The target is an RNA-binding S4 domain-containing protein from Verrucomicrobiota, possibly shown here as a single domain of a longer chain. S4 domains are small folds best known from RNA-binding proteins such as those of the ribosome.

Target: MSSLSPTTITIQSDVIELCQILKFEGLVSSGGEAKQIIVNELVKVNGETETRKRRKISHGDTIEYQGSSYLVAGPTAS

The site combines three kinds of surface. Strand residues T7, I9, T10 and I11 offer a greasy edge with exposed backbone. The helix from Q20 to E25 adds I21, K23, F24 and E25. Loops around Q12 to I16 and G26 to S30 frame the rest, with G31 to E33 just beyond. The site is therefore mostly hydrophobic in the middle, with one positive charge at K23, negative charges at E25 and E33, and many backbone groups free to hydrogen bond.

The binder is an antibody Fv with a heavy and a light chain, and residues are counted sequentially along each chain as shown. Everything said here about structure or binding comes from computation, not from experiment.

Starting heavy and light chains: VH: QVQLVQSGAEVKKPGSSVKVSCRASGGTLGDYSVSWVRQAPGQGLEWMGGILPIPGLTHYAQKFQGRVTITADASTSTAYMELSSLRSEDTAVYYCARRGADDDDDNDDYVHAIPYWGQGTLVTVSS VL: AIRMTQSPSSVSASVGDRVTITCRASQSISNRLAWYQQKPGKAPKLLIYSASRLQSGVPSRFSGSGSGTDFTLTISSLQPEDFATYYCQQYKGGPFTFGPGTKVDIK

Computed backbone of the complex, before any changes:
């Protein structure tokens, strides 16, 4: 079990696609790679395996991949 | 050829804020991550945070969380870094840096190595 | 955050020498490592990306190797213009941390 404190990333919109976060954080080398690791069950969102390639992420969501953990902060959901 | 031109040197008092600009010419910032990296005198490079201007993602290193704000204006190809509550240990050269263009493959290739650096902006914080 | 270390912290060498600098990551970063050269008063210059790929315009005497946690930058025959500080940087996961640097001085 990792004892990592999650890294906070900020989004300016209400939602963003999971693939864009994976690319921005350097977790993948391409959009194609991002989609492949999602469909291959390698990514968790809020502690649960995520398989939807177009998963939307918003304030309060957490993302885990290969020992990296991220907490998303954005505009308060309305 | 992309060139990054930063605003000029600043002298600031403790407790104040500084905002450094970084304008791209010969290219765009909109689709490319822009990092801010600082270097205190005689010290190494320190990643402060980064922004993907479109669709608007920001990541701040934990050390600067709460004091740094990184923004970008894609229409003017300009990024900004604002650091508040300045202390003497914030005296440093501040660099903006943009990652390279994607490779020639059929997908965007996100190599976050940094070929494009601004000239640096010296911020001196003293009483 | 992924911690990066470098060794040695400095090295004195003569023109023509082979210089080797190592970089270690606190966890596997696969091949997502870059090397930079920085001269006093100048911005860093990218030398190597993806651990072993030579950036356009960089002399072939520079090479990189390694994967996982252990990486090496090699200058096969040191030239007068190579006296600088060299930094590694990981980009496997943000924050994209740098190593502390290795200063290469002329003997």
């Amino acid at each position: 079990m990792s004892s990592l404190s999650p890294t906070t990333i900020t989004i300016q919109s209400d939602v963003i696609e999971l693939c864009q976060i994976l690319k921005f954080e350097g977790l993948v080398s391409s959009g194609g790679e991002a989609k492949q690791i999602i469909v291959n069950e390698l990514v968790k969102v809020n502690g649960e395996t995520e398989t939807r390639k177009r998963r939307k992420i918003s304030h309060g969501d957490t993302i885990e991949y290969q020992g990296s953990s991220y907490l998303v902060a954005g505009p308060t959901a309305s | 050829q992309v060139q990054l031109v930063q605003s000029g040197a600043e002298v600031k008092k403790p407790g104040s804020s500084v905002k450094v600009s970084c304008r791209a010419s010969g290219g765009t910032l909109g689709d490319y991550s822009v990092s801010w990296v600082r270097q205190a005198p005689g010290q190494g490079l320190e990643w402060m945070g980064g922004i993907l201007p479109i669709p608007g993602l920001t990541h701040y290193a934990q050390k600067f969380q709460g004091r740094v704000t990184i923004t970008a204006d894609a229409s003017t190809s300009t990024a900004y870094m604002e650091l508040s509550s300045l202390r003497s240990e914030d005296t440093a050269v501040y660099y903006c840096a943009r990652r390279g263009a994607d490779d020639d493959d059929d997908n965007d290739d996100y190599v976050h190595a940094i070929p494009y650096w601004g000239q640096g902006t010296l911020v001196t914080v003293s009483s | 955050a992924i911690r990066m270390t470098q060794s040695p912290s400095s090295v004195s060498a003569s023109v023509g020498d082979r210089v080797t600098i190592t970089c270690r990551a606190s966890q596997s970063i696969s091949n997502r490592l870059a090397w930079y050269q920085q001269k006093p008063g100048k911005a860093p210059k990218l030398l190597i990306y993806s651990a072993s790929r030579l950036q356009s315009g960089v002399p072939s005497r520079f090479s990189g190797s390694g994967s996982g946690t252990d990486f090496t930058l090699t200058i096969s025959s040191l030239q007068p213009e190579d006296f600088a500080t060299y930094y590694c940087q990981q980009y496997k996961g943000g924050p994209f941390t740098f190593g502390p640097g290795t200063k290469v001085d002329i003997k």

The first variant carries heavy P55Y, in CDR-H2. The starting design has no reliable modelled pose, so what P55 touches is unknown. Incorporating P55Y is predicted to boost affinity, and the variant becomes the running best. In its model, Y55 makes backbone hydrogen bonds with target Q12 and S13, while its side chain rests against I16 and Q20. A likely reason is that the large aromatic ring covers more of this partly greasy patch than proline can.

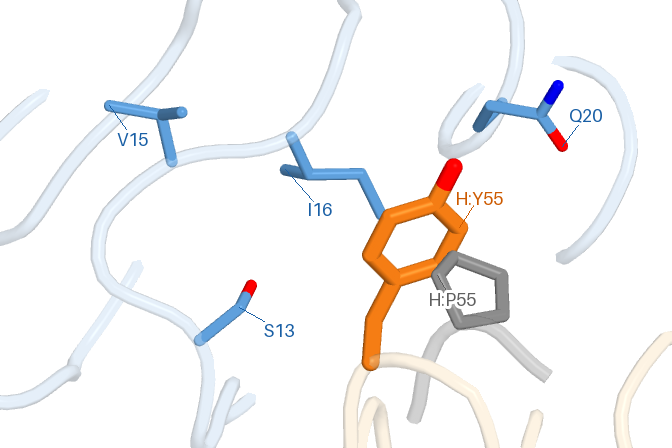
Heavy P55Y with target residues S13, V15, I16 and Q20; the old side chain is gray, the new one orange and the target blue. These views use one predicted model apiece and draw its polar contacts as dashes; a bond that most other predictions lack is treated as absent in the text.

Next comes heavy Y110M, in CDR-H3. Y110 lies against target K23 and shares a backbone hydrogen bond with S29. Toward the target, the variant is predicted to be the weaker binder, and the running best stays. The model gives no dependable placement for M110, so the contacts cannot explain the drop; losing an aromatic ring beside a lysine may contribute.

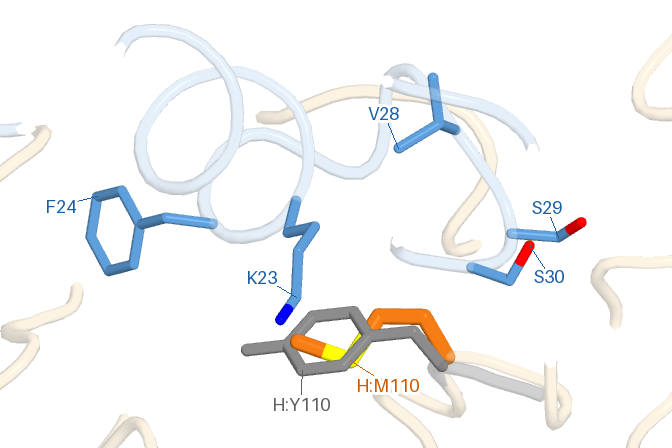
Heavy Y110M with target residues K23, F24, V28, S29 and S30.

The following variant pairs two light-chain substitutions, R32S in CDR-L1 and Y91N in CDR-L3. R32 sits against target V28 and forms a salt bridge with E33; Y91 only grazes G26. R32S/Y91N likely makes the binder looser than the running best, which is kept. S32 has no lasting contact, and N91 still only grazes G26. Elsewhere, heavy H59 loses I9, heavy H112 trades its hydrogen bond to the F24 backbone for contact with G26, and light K92 loses its hydrogen bond to Q66. Serine is short and uncharged, so it cannot replace the salt bridge, though the two substitutions are not separated.

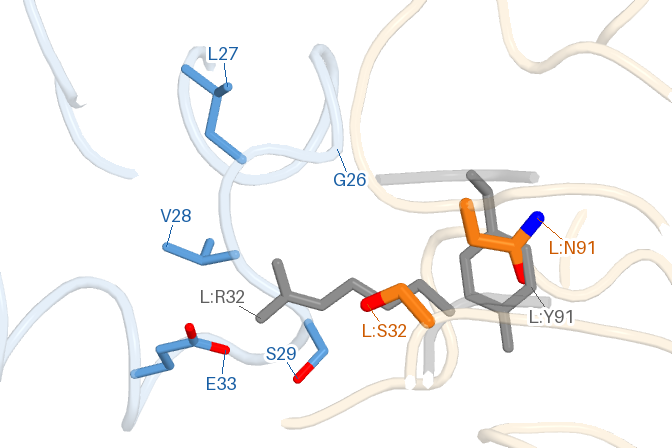
Light R32S and Y91N with target residues G26, L27, V28, S29 and E33.

Light F96W changes another CDR-L3 residue. F96 lies against target E25 and G26. Incorporating F96W is predicted to reduce affinity by a large margin, and the running best stands. W96 has no trustworthy modelled position. Tryptophan is aromatic too, so its extra bulk is the more likely problem.

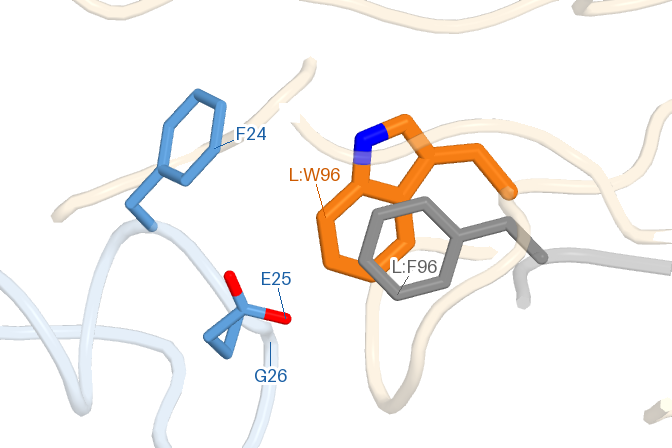
Light F96W with target residues F24, E25 and G26.

Heavy G56D returns to CDR-H2, next to Y55. G56 makes only light contact with target T10, I11 and Q12. The variant, built from the running best, is predicted to be a far weaker binder and is not carried forward. D56 cannot be placed with confidence. Glycine has no side chain, so aspartate adds both bulk and charge where the chains run close together, which may be poorly tolerated.

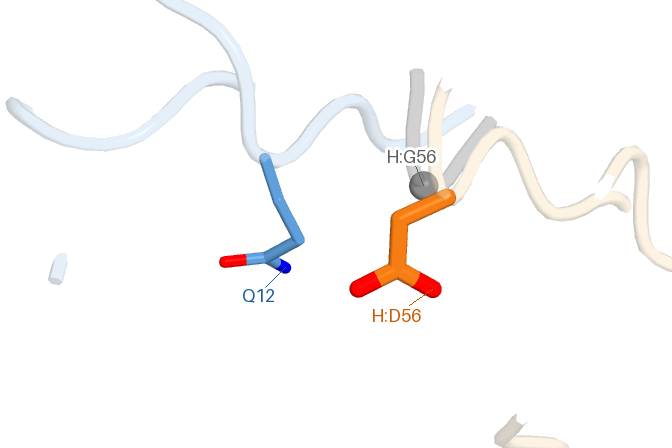
Heavy G56D with target residue Q12.

In CDR-H3, heavy D105H replaces one of a long run of aspartates. D105 forms a salt bridge with target K23 and a backbone hydrogen bond with G31. D105H likely makes the binder tighter than the running best, and it takes over that role. H105 itself has no steady contact with the target, so the contacts do not account for the gain. One possibility is that removing a negative charge eases repulsion among the neighboring aspartates.

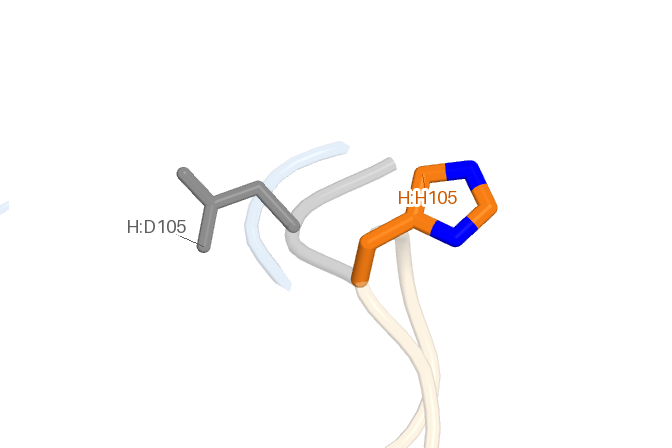
Heavy D105H, with the old binder laid onto the new pose and no target residue close enough to be drawn.

Heavy L57W follows, in CDR-H2. L57 is buried among target I9, I11, I16, I21 and F24, a thoroughly greasy setting. Incorporating L57W is predicted to reduce affinity sharply, and the running best remains. No reliable pose is available for W57. Tryptophan is also largely hydrophobic, so size is the likelier obstacle: the space that holds leucine may not admit it.

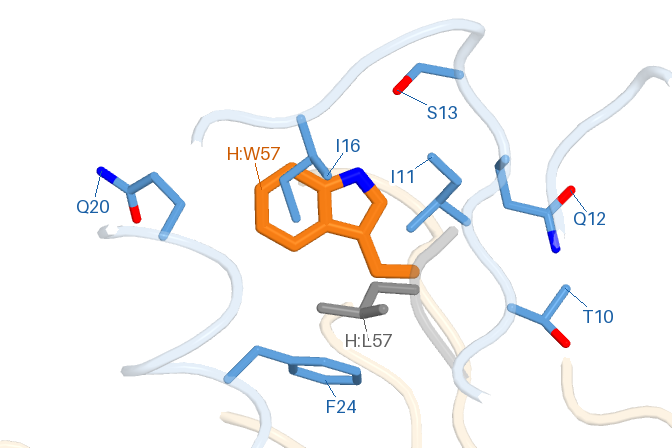
Heavy L57W with target residues T10, I11, Q12, S13, I16, Q20 and F24.

Heavy G56S tests a smaller side chain at position 56, where G56 lightly meets target T10, I11 and Q12. Toward the target, this variant is predicted to be much the weaker binder, and the running best is unchanged. S56 now rests against Q12, but neighboring Y55 loses its backbone hydrogen bond with S13. Even a small side chain may disturb the close approach here, although the lost bond alone seems a thin explanation for so large a drop.

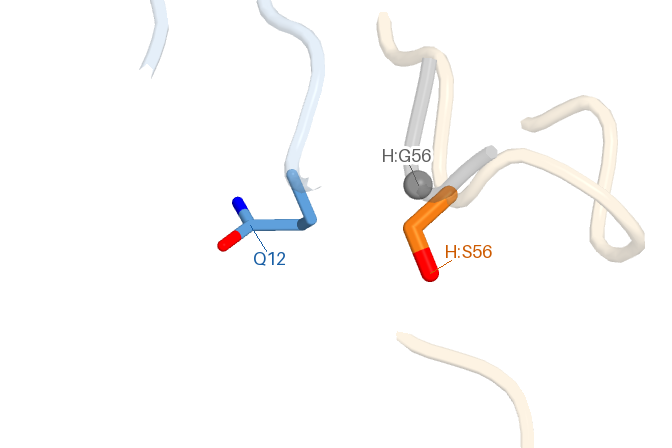
Heavy G56S with target residue Q12.

Light Y91H takes up position 91 on its own. Y91 does no more than graze target G26. Y91H likely makes the binder much looser than the running best, which is retained. H91 grazes G26 just as Y91 does, while light R32 gives up its contact with V28 and gains a hydrogen bond to S29. These small shifts do not explain the size of the loss. Tyrosine may matter more for supporting the binder's own loops than for touching the target.

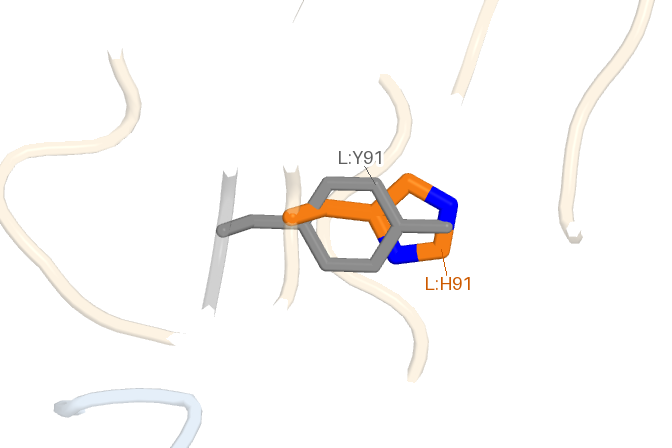
Light Y91H, with no target residue close enough to be drawn.

Three CDR-H2 substitutions then arrive together: heavy I51L/G56L/L57F. I51 makes slight contact with target F24, G56 lightly meets T10, I11 and Q12, and L57 fills the space among I9, I11, I16, I21 and F24. Incorporating I51L/G56L/L57F is predicted to reduce affinity greatly, and the running best holds. None of the three new residues has a dependable position. Added bulk at 56 and 57 is a plausible cause, but the variant cannot show which substitution does the damage.

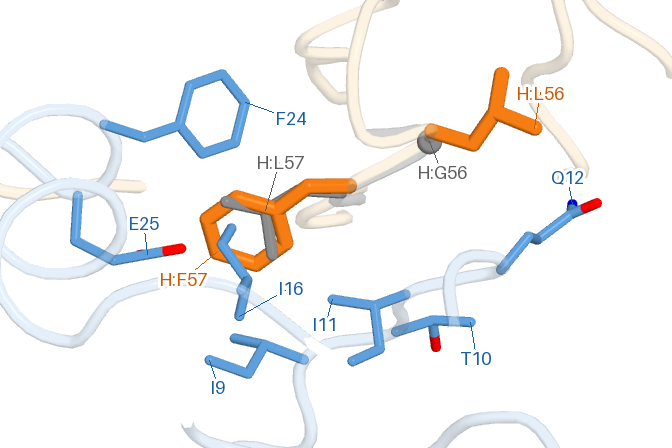
Heavy L57F and G56L with target residues I9, T10, I11, Q12, I16, F24 and E25.

The next variant joins heavy Y55D with light R32T. Y55 makes backbone hydrogen bonds with target Q12 and S13 and covers I16 and Q20; R32 touches V28 and pairs with E33. Built from the running best, Y55D/R32T is predicted to be a far weaker binder and is set aside. Neither new residue is confidently placed. Aspartate lacks the ring that covers I16, and threonine lacks the charge that meets E33, so either change could hurt.

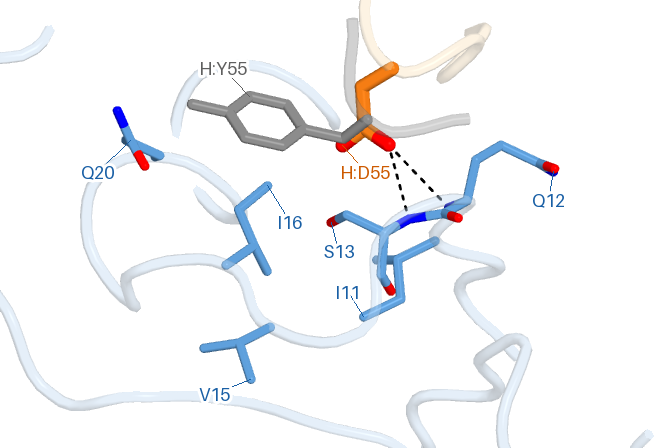
Heavy Y55D with target residues I11, Q12, S13, V15, I16 and Q20.

Heavy Y55L combines with light R32L and Y91M in another variant. The residues replaced have the roles already described: Y55 at target Q12, S13, I16 and Q20, R32 at V28 and E33, and Y91 at the edge of G26. Y55L/R32L/Y91M likely makes the binder far looser than the running best, which stays in place. No trustworthy pose exists for the new residues. All three swaps give up an aromatic ring or a charge for a plain greasy side chain, and their effects cannot be told apart.

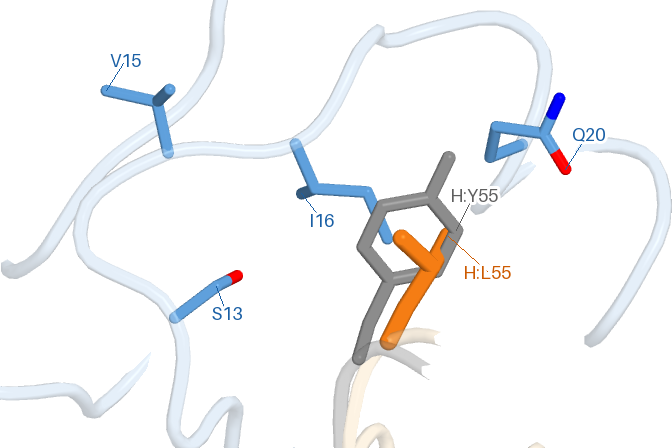
Heavy Y55L, with the variant laid onto the earlier design's pose, and target residues S13, V15, I16 and Q20.

Heavy G50Q changes the start of CDR-H2, where G50 makes only slight contact with target F24. Incorporating G50Q is predicted to boost affinity, and the variant becomes the running best. Q50 now lies against F24 and hydrogen bonds to its backbone, while L57 loses I16 and I21. The polar, longer side chain probably repays that loss by reaching a backbone group that glycine has no side chain to meet.

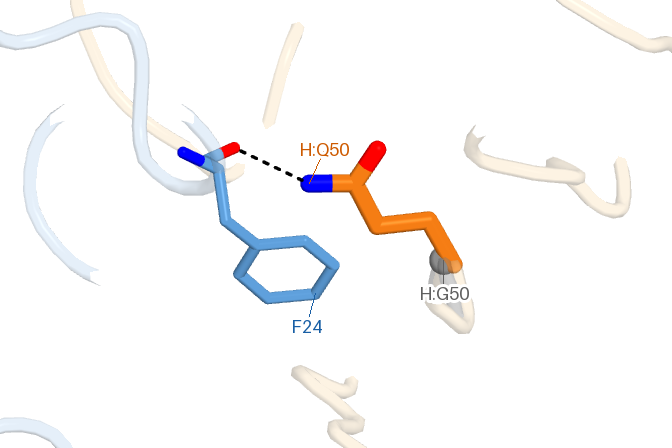
Heavy G50Q with target residue F24.

Heavy T58N and light K92F come as a pair. T58 makes a backbone hydrogen bond with target T10; K92 has light contact with E25, G26, L27 and Q66. Toward the target, the T58N/K92F variant is predicted to be the stronger binder, and it becomes the running best. Both positions keep the same contacts, and heavy G56 gains a backbone hydrogen bond with Q12. An aromatic ring may suit the L27 side better than lysine does, but the gain cannot be assigned to either substitution.

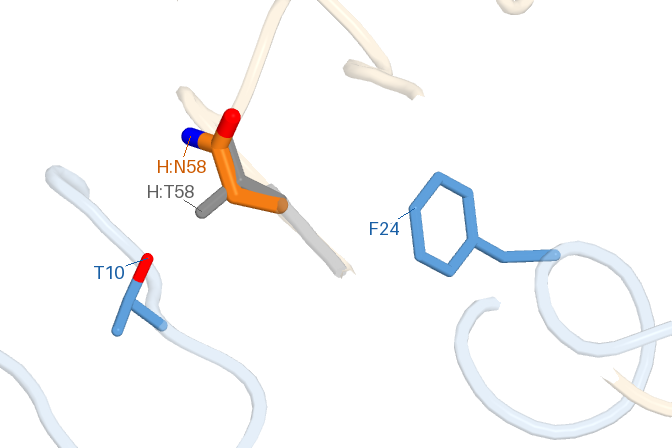
Heavy T58N with target residues T10 and F24.

Three CDR-H3 substitutions follow: heavy D103Y/Y110M/H112T. D103 has no steady target contact. Y110 lies against K23 and S29 and makes a backbone hydrogen bond with S29, and H112 sits on F24 and hydrogen bonds to the backbone of K23 and F24. D103Y/Y110M/H112T likely makes the binder tighter than the running best, and it is carried forward. Y103 and T112 have no steady contact, and M110 only brushes S29 and S30. Heavy R99 now hydrogen bonds to the backbone of K23 and F24, and heavy D108 to S30, while light G94 and F96 lose contacts with E25 and G26. Replacing histidine with smaller threonine may make room for R99, though the three effects are not separated.

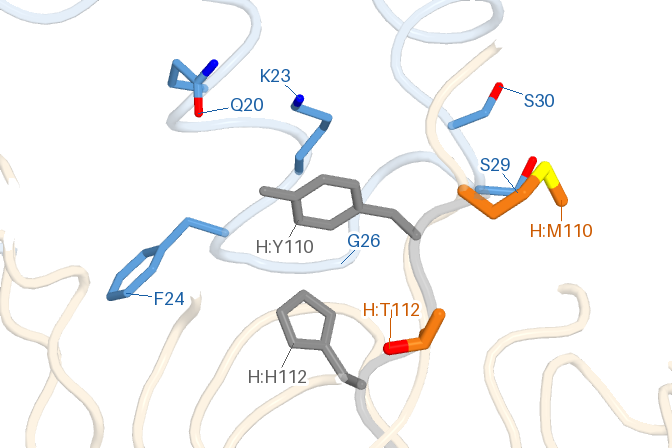
Heavy Y110M and H112T with target residues Q20, K23, F24, G26, S29 and S30.

Heavy Q50V revisits position 50, where Q50 lies on target F24 and hydrogen bonds to its backbone. Incorporating Q50V is predicted to reduce affinity by a wide margin, so the running best is kept. V50 has no reliable position. Valine's side chain cannot hydrogen bond, which probably costs the contact with the F24 backbone.

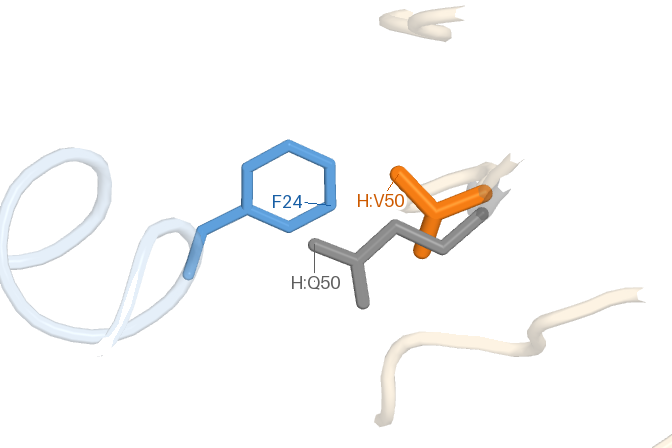
Heavy Q50V, with the variant laid onto the earlier design's pose, and target residue F24.

Light N31D lies in CDR-L1, where N31 just reaches target S29. Toward the target, the variant is predicted to be neither clearly stronger nor weaker, and the running best stays as it is. D31 has no steady contact. So little rests on this position that a change of charge may simply go unnoticed.

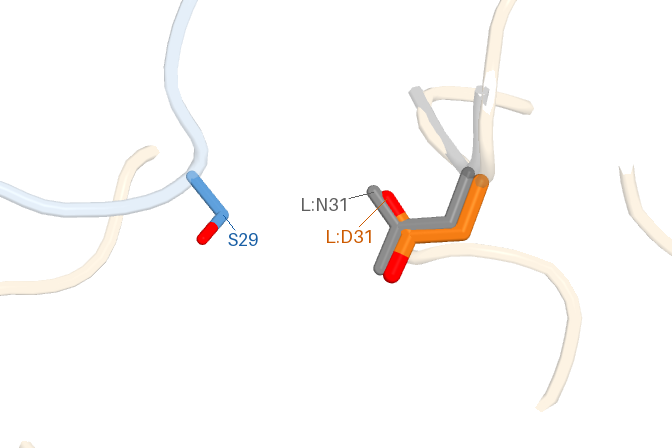
Light N31D with target residue S29.

The overall best is therefore the D103Y/Y110M/H112T variant, which also carries P55Y, D105H, G50Q and T58N in the heavy chain and K92F in the light chain. It is predicted to bind far better than the starting design.

Final heavy and light chains: VH: QVQLVQSGAEVKKPGSSVKVSCRASGGTLGDYSVSWVRQAPGQGLEWMGQILPIYGLNHYAQKFQGRVTITADASTSTAYMELSSLRSEDTAVYYCARRGADYDHDNDDMVTAIPYWGQGTLVTVSS VL: AIRMTQSPSSVSASVGDRVTITCRASQSISNRLAWYQQKPGKAPKLLIYSASRLQSGVPSRFSGSGSGTDFTLTISSLQPEDFATYYCQQYFGGPFTFGPGTKVDIK

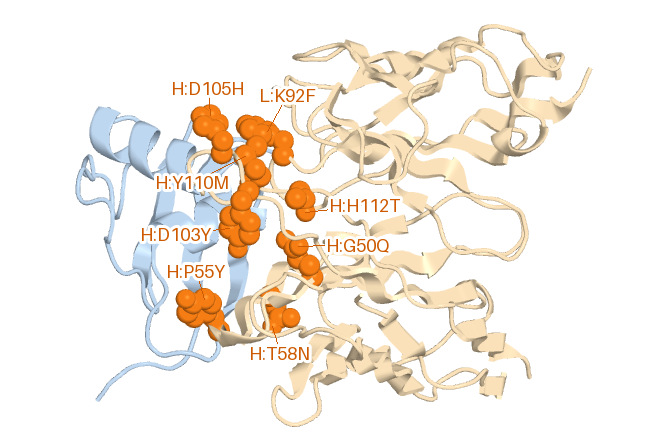
The whole final complex, with the target in pale blue, the binder in pale orange and the side chains that differ from the start as orange spheres.

What the predictions favor is a binder that lays CDR-H2 along the strand edge and F24. Position 50 wants a side chain that can both cover F24 and hydrogen bond to its backbone: glutamine is preferred to glycine and strongly preferred to valine. Position 55 favors tyrosine over proline; aspartate and leucine appear only in poor combinations. Position 56 favors glycine, since serine and aspartate each fare far worse alone. Position 57 favors leucine against I9, I11 and F24, and tryptophan is best avoided; phenylalanine is untested alone.

In CDR-H3, an acid at D109 pairs with K23, D108 meets S30 and G32, and R99 reaches the backbone of K23 and F24. More acid is not always better, as D105H shows. Y110M is unfavorable alone in an early background yet sits in the best design, so its value seems to depend on its surroundings.

On the light chain, F96 should stay phenylalanine rather than tryptophan, and Y91 should not become histidine, even though it hardly meets the target. R32, which reaches the G26 and L27 backbone in the final model, looks worth keeping, but every replacement there came with other changes. Overall, the predictions favor close-fitting greasy contacts and hydrogen bonds to exposed backbone, and disfavor added bulk at tight positions.